# A nanobody against an archaeal DUF2240 protein

An arginine sits in the middle of this binding site, its charged tip surrounded by largely hydrophobic helical surface. It belongs to the target, a DUF2240 family protein from a Candidatus Bathyarchaeota archaeon, and the binder is a 113-residue nanobody. All structures and binding effects here are computed, not measured.

Target sequence: MTDISKFNDKELAFLRIICSSEHKHISQDVVREKLVEAEIIDPDEFKDLKKGLLYSGVIGIVYGNITLEKEEISDLLTI

Starting nanobody: QVQLQESGGGLVQPGGSLRLSCAASGTTFIIILMGWYRQAPGKERELVASIMLSGTTKYAESVEGRFTISRDNVKNTLYLQMNSLKPEDTAMYYCRDGLFGSWGQGTQVTVSS

Predicted complex (target, then binder):
Amino acid sequence: MTDISKFNDKELAFLRIICSSEHKHISQDVVREKLVEAEIIDPDEFKDLKKGLLYSGVIGIVYGNITLEKEEISDLLTI
Amino acid sequence: QVQLQESGGGLVQPGGSLRLSCAASGTTFIIILMGWYRQAPGKERELVASIMLSGTTKYAESVEGRFTISRDNVKNTLYLQMNSLKPEDTAMYYCRDGLFGSWGQGTQVTVSS
């Protein structure tokens, strides 16, 4: 996880949305809606995309909200 | 606060070329999805082309083969090379941050003899 190329475009968009939230903490419904509205995913893709990031330990879920578990992601998305 | 500024529009004859630019400022984050939209008088705003951080592109059928979208990820700058321009390409062209919906102010492209 030291390189932006470890993530595909869908994962990067997912993570970018979390990084713009006030506490790196955002409703999973909001993330899904932004990705679908941007036409980055179809609605049925959200579950598997979320599970992949959960399994790898990059994100967590607390009371239905997605959290960023790897702080270095914010730096990878910064220019 | 992300700010988007388009440039490069103008008046050109049919068959001509223009290159549009869009500069993003007010953020230190890379913009994941960027796009060009256009709106002609009396019509709805429509997607022209979009590009992901990886370089994956999408084009409206009406411009495919004539327009090329590209980006400079270090500068968060978006480009649209428009070749073989037609009168029906006349419109205000806007750049947009596709994830967060921010719009630029637009740049006018007029294709007329």
């Amino acid at each position: 996880m030291t390189d932006i190329s470890k993530f595909n475009d869908k994962e990067l968009a997912f993570l970018r949305i979390i990084c713009s939230s006030e506490h790196k903490h955002i409703s999973q419904d909001v993330v899904r809606e932004k990705l679908v509205e941007a036409e980055i995913i179809d609605p049925d893709e959200f579950k598997d995309l979320k599970k992949g990031l959960l399994y790898s330990g990059v994100i967590g879920i607390v009371y239905g909200n997605i959290t960023l578990e790897k702080e270095e992601i914010s730096d990878l998305l910064t220019i | 606060q992300v700010q988007l500024q388009e440039s490069g529009g103008g008046l050109v004859q049919p068959g001509g070329s223009l290159r549009l630019s869009c500069a993003a400022s007010g953020t230190t984050f890379i913009i994941i999805l960027m796009g060009w939209y256009r709106q002609a008088p009396g019509k709805e705003r429509e997607l022209v082309a979009s590009i992901m951080l990886s370089g994956t592109t999408k084009y409206a059928e009406s411009v495919e083969g004539r327009f090329t979208i590209s980006r400079d990820n270090v500068k968060n700058t978006l480009y649209l090379q428009m070749n073989s321009l037609k009168p029906e390409d006349t419109a205000m062209y806007y750049c947009r941050d596709g994830l967060f919906g921010s719009w630029g102010q637009g740049t006018q492209v007029t294709v007329s003899s």

That arginine is the target's Arg16. Numbering is sequential along each chain, not by an antibody scheme. Mutations are always in the binder, and each variant is built on and compared with the baseline, the best design so far.

## Around the target's Arg16 and tail

Q: The binder's Ile32, in CDR1, packs against target Leu12, Ala13 and Arg16, while its Phe100, in CDR3, lies on Arg16, Ile17 and Ser20. What is the predicted binding outcome of I32V+F100I?

A: A large reduction. Val32 keeps the same partners, but Ile100 only grazes Arg16 and Ser20, and binder Leu99 loses target Ile17. Losing the ring, which can lie flat along an arginine, is a plausible cause, though the mutations are not separated.

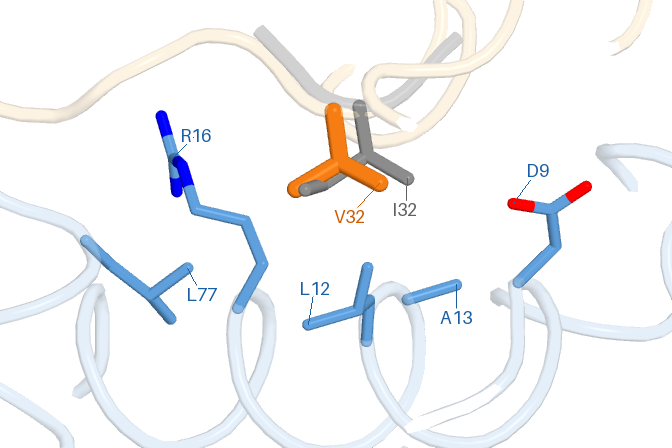
I32V near target Leu12, Ala13 and Arg16, with the old side chain gray, the new one orange and target residues blue. Throughout, dashed lines are the polar contacts of just the one model drawn; the text goes by what most predictions agree on, which may be fewer bonds.

Q: Binder Phe29 covers target Arg16, Cys19 and Leu77, and binder Leu99 touches Ala13, Arg16, Ile17 and Ile40. F29V+L99F: keep or toss?

A: Toss; predicted binding worsens greatly. Val29 reaches only Arg16. Phe99 leaves Arg16 and spreads onto target Lys34, Leu35 and Ala38, and binder Asp97 gains a salt bridge with Arg16. These gains apparently cannot offset a shrunken residue 29, an oversized residue 99, or both.

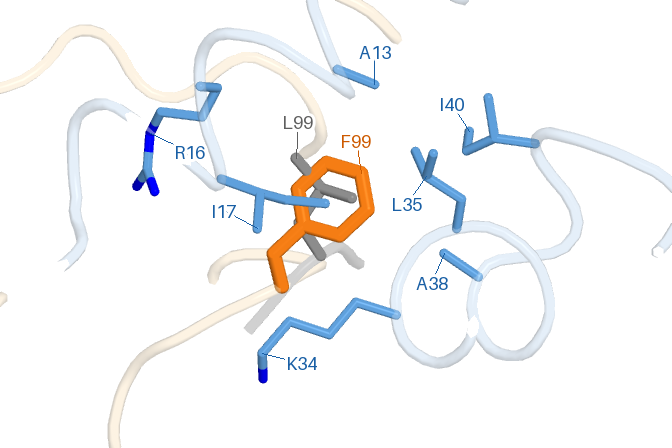
L99F among target Ala13, Ile17, Lys34, Leu35, Ala38 and Ile40.

Q: Binder Ile30 packs on Leu77 and Ile79 at the target's tail and forms a backbone-to-backbone hydrogen bond with Leu77. Should I30P be considered a downgrade?

A: Yes, a predicted downgrade. Pro30 has no stable contact, and binder Thr28 loses its backbone bond to target Ile79. Proline has no amide hydrogen to donate and restricts the backbone, which probably disrupts the pairing of the two chains.

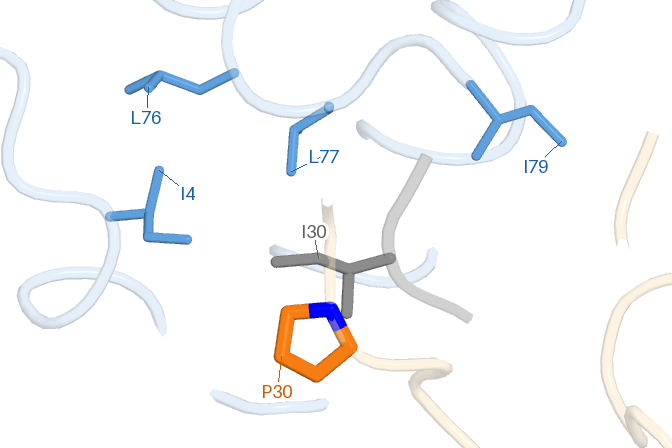
I30P near target Leu77 and Ile79.

Q: Binder Leu99 sits against target Ala13, Arg16, Ile17 and Ile40. Is L99I a neutral change for binding?

A: No, it is predicted to be beneficial, and it enters the baseline. Ile99 keeps Ala13, Ile17 and Ile40 and gives up Arg16. The contacts alone do not explain the gain; branching nearer the backbone may suit this hydrophobic patch.

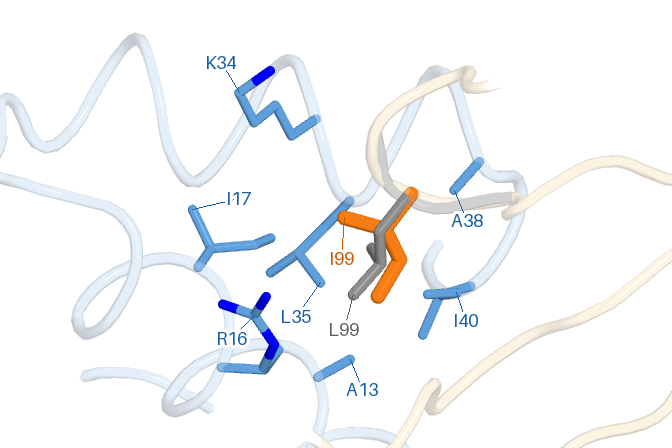
L99I with target Ala13, Arg16, Ile17 and Ile40.

Q: With Ile99 in place, binder Ile30 still holds target Leu77 and Ile79. What is the predicted outcome of I30P on this baseline?

A: A large reduction. Residue 30 again loses steady contact, and the binder's Thr28 and framework Asn76 both release target Ile79. The repeat supports the inference that this backbone pairing matters.

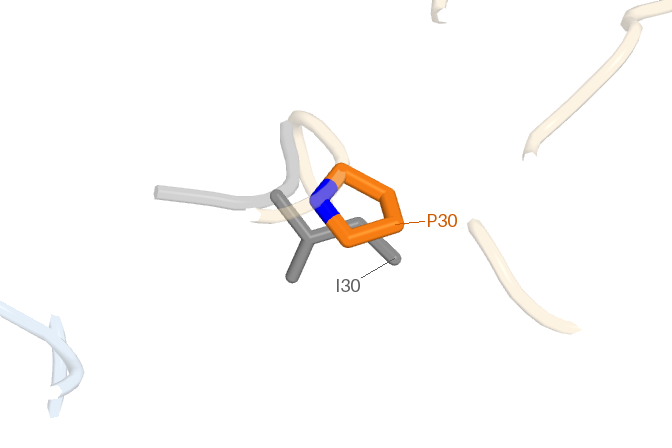
I30P, with the old binder laid onto the new pose and no target residue close enough to draw.

## The CDR1 edge

Q: Binder Thr28 bonds backbone to backbone with target Ile79, and Phe29 rests on Arg16, Cys19 and Leu77. T28K+F29Y: keep or toss?

A: Keep; predicted binding improves, and both mutations join the baseline. Lys28 retains the backbone bond and adds packing on target Thr78. Tyr29 preserves the ring's contacts and hydrogen-bonds to target Ser74 and the Cys19 backbone. Binder Ile30 also gains a backbone bond to Arg16. A hydroxyl that finds polar partners at no cost in packing is an attractive explanation, but either mutation could contribute.

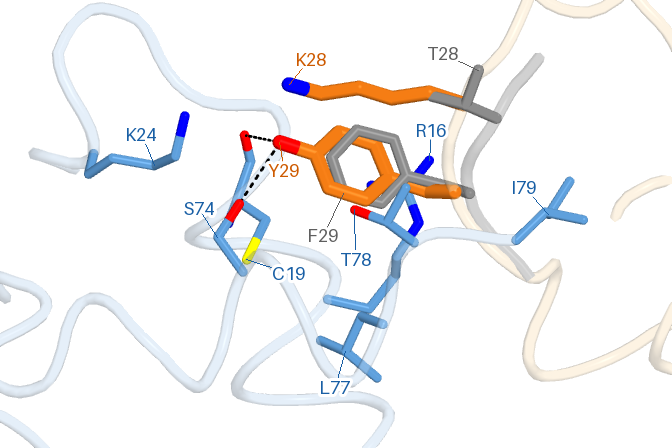
T28K+F29Y near target Arg16, Cys19, Ser74, Leu77, Thr78 and Ile79.

Q: Binder Tyr29 now has that packing and those hydrogen bonds, while Ile32 lies on target Leu12, Ala13 and Arg16. Is Y29T+I32R a downgrade from the baseline?

A: Yes, a large predicted downgrade. The variant yields no reliable bound structure, so its contacts are unknown. Threonine probably cannot fill the ring's space, and arginine would bring positive charge to a hydrophobic spot beside target Arg16.

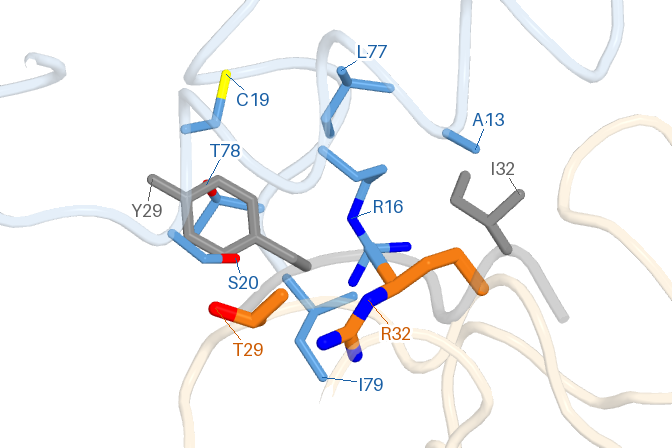
Y29T+I32R with target Ala13, Arg16, Cys19 and Leu77.

Q: Binder Tyr29 bonds to target Ser74 and Cys19, and Ile99 packs on Ala13, Ile17 and Ile40. Is Y29F+I99Y neutral?

A: No, it is predicted to be strongly detrimental. Phe29 still packs but loses the hydrogen bonds, while Tyr99 touches Arg16 and Ile17 and abandons Ala13 and Ile40. Both variants with a ring at 99 fare badly, which suggests a poor fit, although each also changes residue 29.

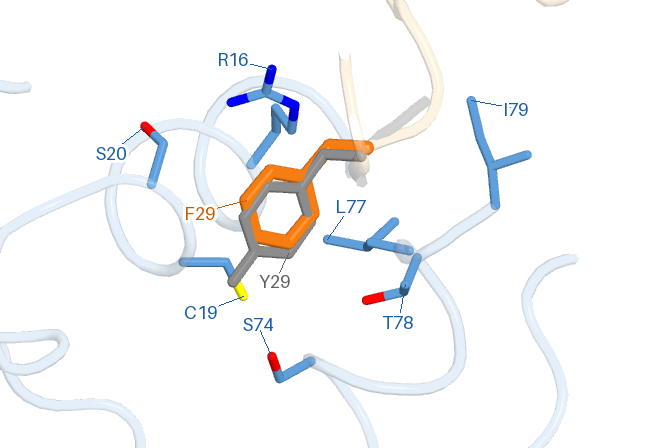
Y29F near target Arg16, Cys19, Ser20, Ser74 and Leu77.

## CDR2 and the target's Asp9

Q: Binder Gly55 has no lasting contact with the target. What is the predicted binding outcome of G55S?

A: No meaningful shift, so glycine stays. Ser55 makes no lasting contact either, and the loop seems to tolerate a small side chain here.

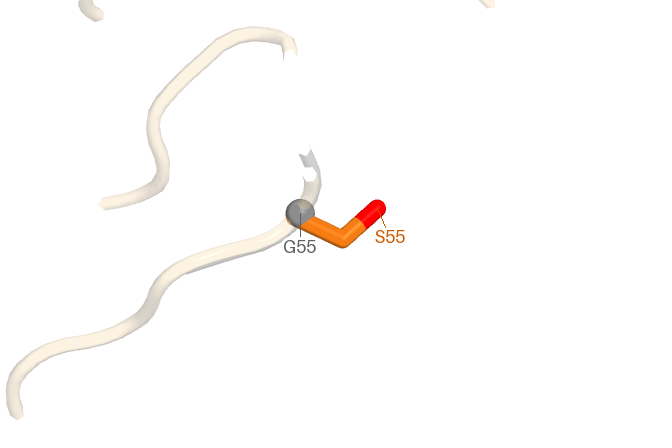
G55S, with no target residue near enough to draw.

Q: Binder Ser54 hydrogen-bonds to target Asp9 through both side chain and backbone. S54K: keep or toss?

A: Either, as predicted binding is unaffected; the baseline retains serine. Lys54 keeps the backbone bond, packs on target Ile4, Asn8, Asp9 and Leu12, and bonds to the backbones of Ile4 and Phe7. Binder Leu53 and Thr56 also gain bonds to Asp9. More contacts need not help, perhaps because pinning down a flexible lysine has its own cost.

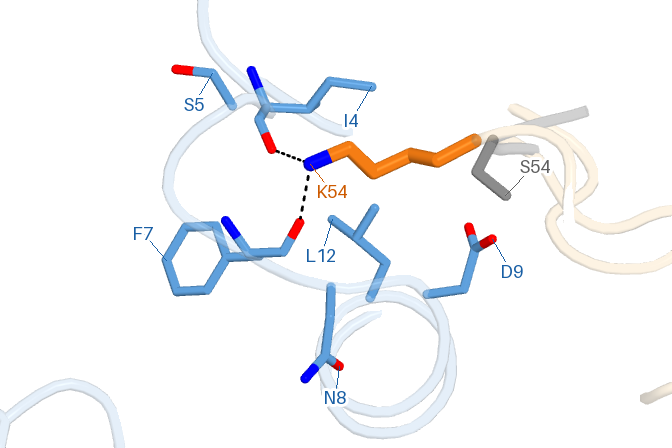
S54K among target Ile4, Phe7, Asn8, Asp9 and Leu12.

Q: Binder Leu53 only brushes target Ile4, Asp9 and Leu12. Should we count L53D as a downgrade?

A: Yes, a predicted downgrade. Asp53 places a negative charge near target Asp9. Binder Ser54 loses its backbone bond to that residue, and binder Met52 leaves target Ile40. Repulsion probably displaces the loop, so even a lightly touching position can do harm.

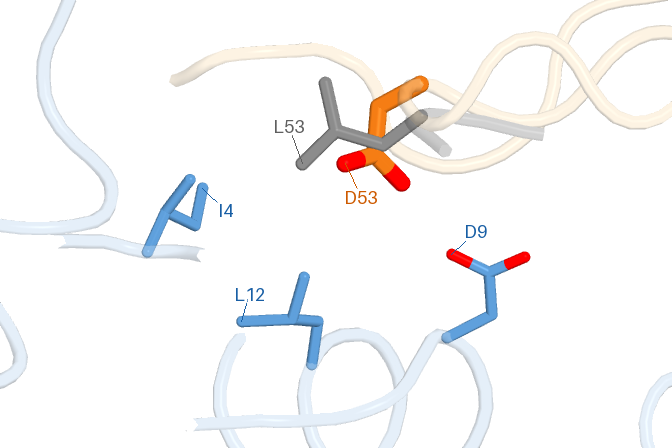
L53D near target Ile4, Asp9 and Leu12.

## Across the helical face

Q: Binder Gly98 skims target Ala38, and Phe100, in this baseline, covers Arg16, Ile17, Ser20 and Lys34. Is G98N+F100W a neutral change?

A: No, the predicted harm is large. Asn98 still only skims Ala38, while Trp100 keeps Ile17 and Ser20 but loses Arg16 and Lys34. The bigger ring may not seat properly, or CDR3 may need glycine's flexibility.

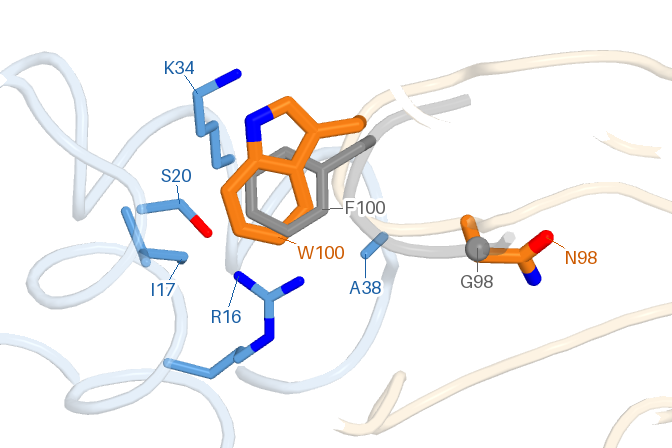
G98N+F100W with target Arg16, Ile17, Ser20, Lys34 and Ala38.

Q: Binder Thr56, in CDR2, makes only glancing contact with target Asp9. What is the predicted outcome of T56V?

A: No meaningful shift, and threonine stays. The similarly shaped Val56 is just as peripheral, suggesting that the hydroxyl contributes little.

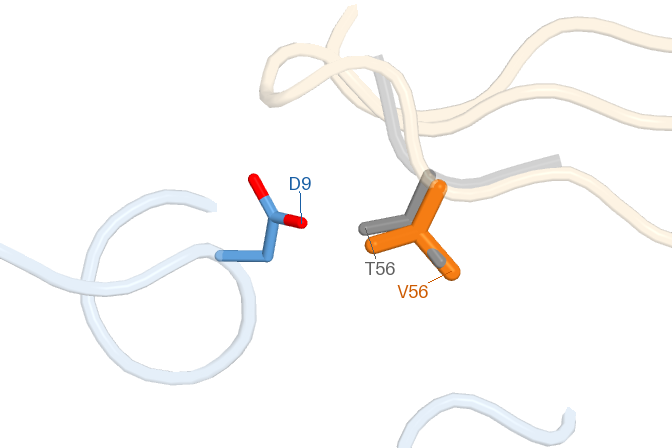
T56V beside target Asp9.

Q: Binder Leu33 packs on target Ile40, and Phe100 spans Arg16, Ile17, Ser20 and Lys34. L33D+F100L: keep or toss?

A: Toss; predicted binding is far worse, and no trustworthy bound structure emerges. Setting a carboxylate against hydrophobic Ile40 is likely costly, as is removing the ring at 100, but their shares cannot be separated.

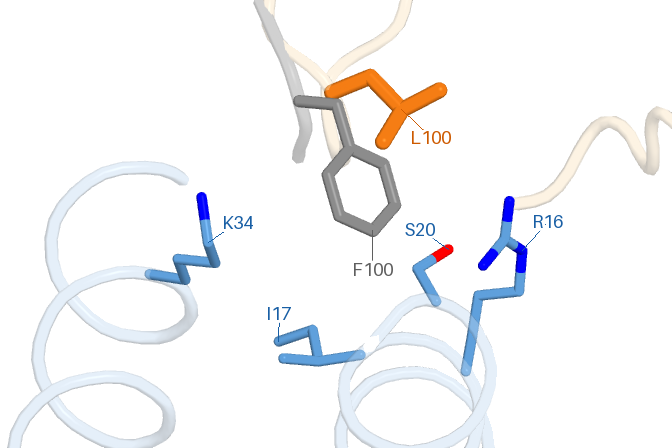
F100L, with the variant laid onto the earlier design's pose, near target Arg16, Ile17, Ser20 and Lys34.

Q: Binder Ile32 contacts target Leu12, Ala13 and Arg16, and Ser54 bonds to Asp9. Is I32V+S54D a downgrade?

A: Yes, predicted binding falls. Val32 trades Arg16 for Asp9, and binder Tyr29 also loses Arg16, although binder Asp97 forms a salt bridge with it. Asp54 keeps the backbone bond but brings like charge next to Asp9. Repulsion would echo L53D, yet the smaller residue 32 may share the blame.

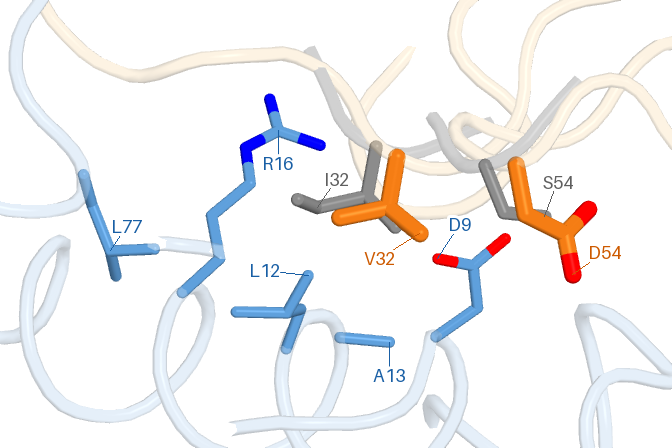
I32V+S54D near target Asp9, Leu12, Ala13 and Arg16.

Q: Binder Lys28 packs on target Thr78 and bonds to the Ile79 backbone, while Phe100 lies over Arg16, Ile17, Ser20 and Lys34. Is K28S+F100D neutral?

A: No, it is predicted to be detrimental. Ser28 keeps the backbone bond but loses Thr78. Asp100 finds no steady partner despite the target's nearby Arg16 and Lys34, and binder Ile99 loses Ile17. Opposite charge seems a poor substitute for packing, though K28S may contribute.

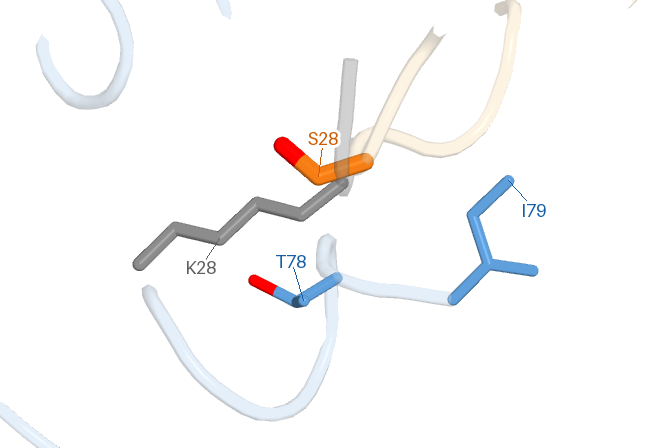
K28S beside target Thr78 and Ile79.

## The rim of the site

Q: Binder Leu53 lightly touches target Ile4, Asp9 and Leu12. What is the predicted binding outcome of L53V?

A: An improvement, and Val53 enters the baseline. It touches the same residues just as lightly, while binder Tyr29 loses its bond to the target's Cys19 backbone and Ile30 its bond to Arg16. The contacts do not explain this gain; a compact, uncharged residue may simply suit the loop.

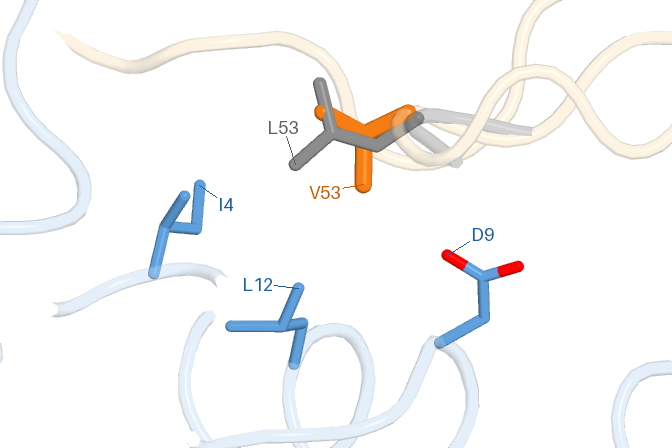
L53V near target Ile4, Asp9 and Leu12.

Q: Binder Leu33 rests against target Ile40. L33V: keep or toss?

A: Toss; predicted binding worsens. Val33 hardly reaches Ile40, and the loss comes even though binder Tyr29 regains its bond to the target's Cys19 backbone. This single mutation suggests that leucine's extra length is needed to close the gap.

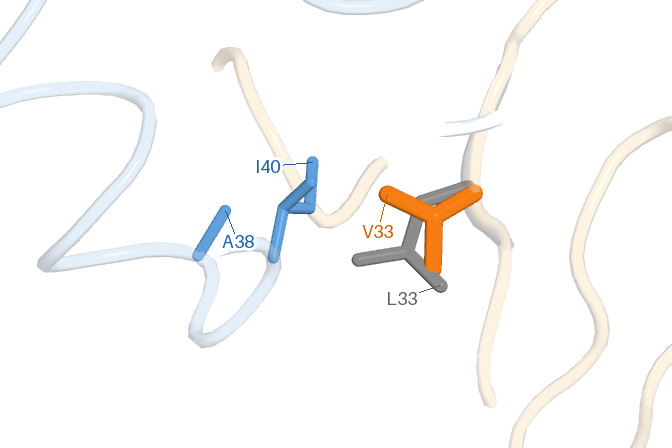
L33V near target Ala38 and Ile40.

Q: Binder Lys28 contacts target Thr78 and Ile79, and Ser54 bonds to Asp9. Should K28F+S54V be considered a downgrade?

A: No, it is predicted to be essentially a lateral move, and the baseline stands. Phe28 makes the same contacts as lysine. Val54 packs on Asp9 and keeps its backbone bond, while binder Val53 and Gly55 add theirs. Both positions appear to work largely through the backbone, unless the two effects cancel.

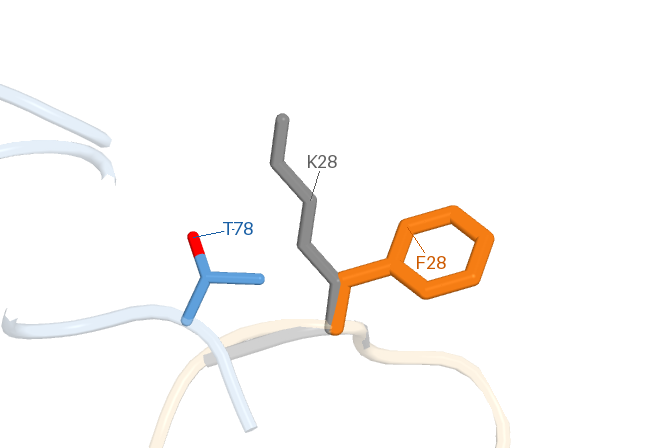
K28F beside target Thr78.

## What the target asks of a binder

The best design carries T28K+F29Y+L53V+L99I. It is predicted to bind far better than the starting nanobody, with a confidently modelled interface.

Final sequence: QVQLQESGGGLVQPGGSLRLSCAASGTKYIIILMGWYRQAPGKERELVASIMVSGTTKYAESVEGRFTISRDNVKNTLYLQMNSLKPEDTAMYYCRDGIFGSWGQGTQVTVSS

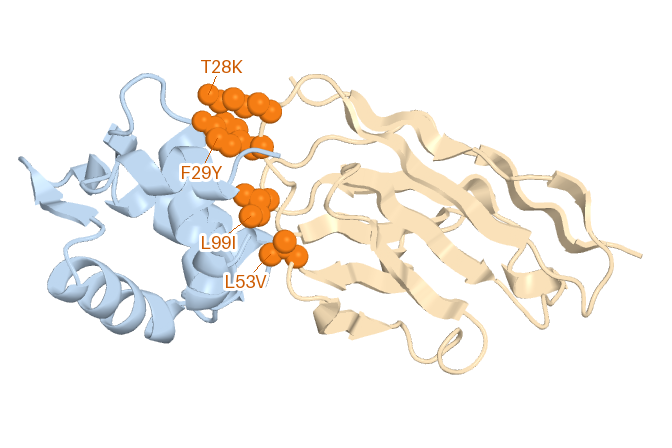
The whole final complex, with the target pale blue, the binder pale orange and side chains that differ from the start as orange spheres.

The predictions favor a ring on each side of the target's Arg16: binder Tyr29, which also reaches Cys19, Ser74 and Leu77, and binder Phe100, which also covers Ile17, Ser20 and Lys34. Every variant replacing Phe100 fares worse, though each carries another mutation. Around these rings, they favor closely fitted aliphatic side chains: binder Ile99 against Ala13, Ile17 and Ile40, Ile32 against Leu12 and Ala13, and Leu33 reaching Ile40.

At the edges, the predictions favor backbone hydrogen bonds, from binder residues 28 and 30 to the target's Ile79 and Leu77, and from residue 54 to Asp9. Valine is preferred at 53, while 28, 54, 55 and 56 allow some freedom. The binder's unchanged Met52 packs on target Asp9 and Ile40, and its Lys58 forms a salt bridge with Glu39, but neither is tested.

They disfavor proline at binder position 30, negative charge near the target's Asp9 and a shortened residue 33. Less certainly, since the evidence comes from paired mutations, they also argue against small residues at 29, rings at 99 and charges on the hydrophobic patches.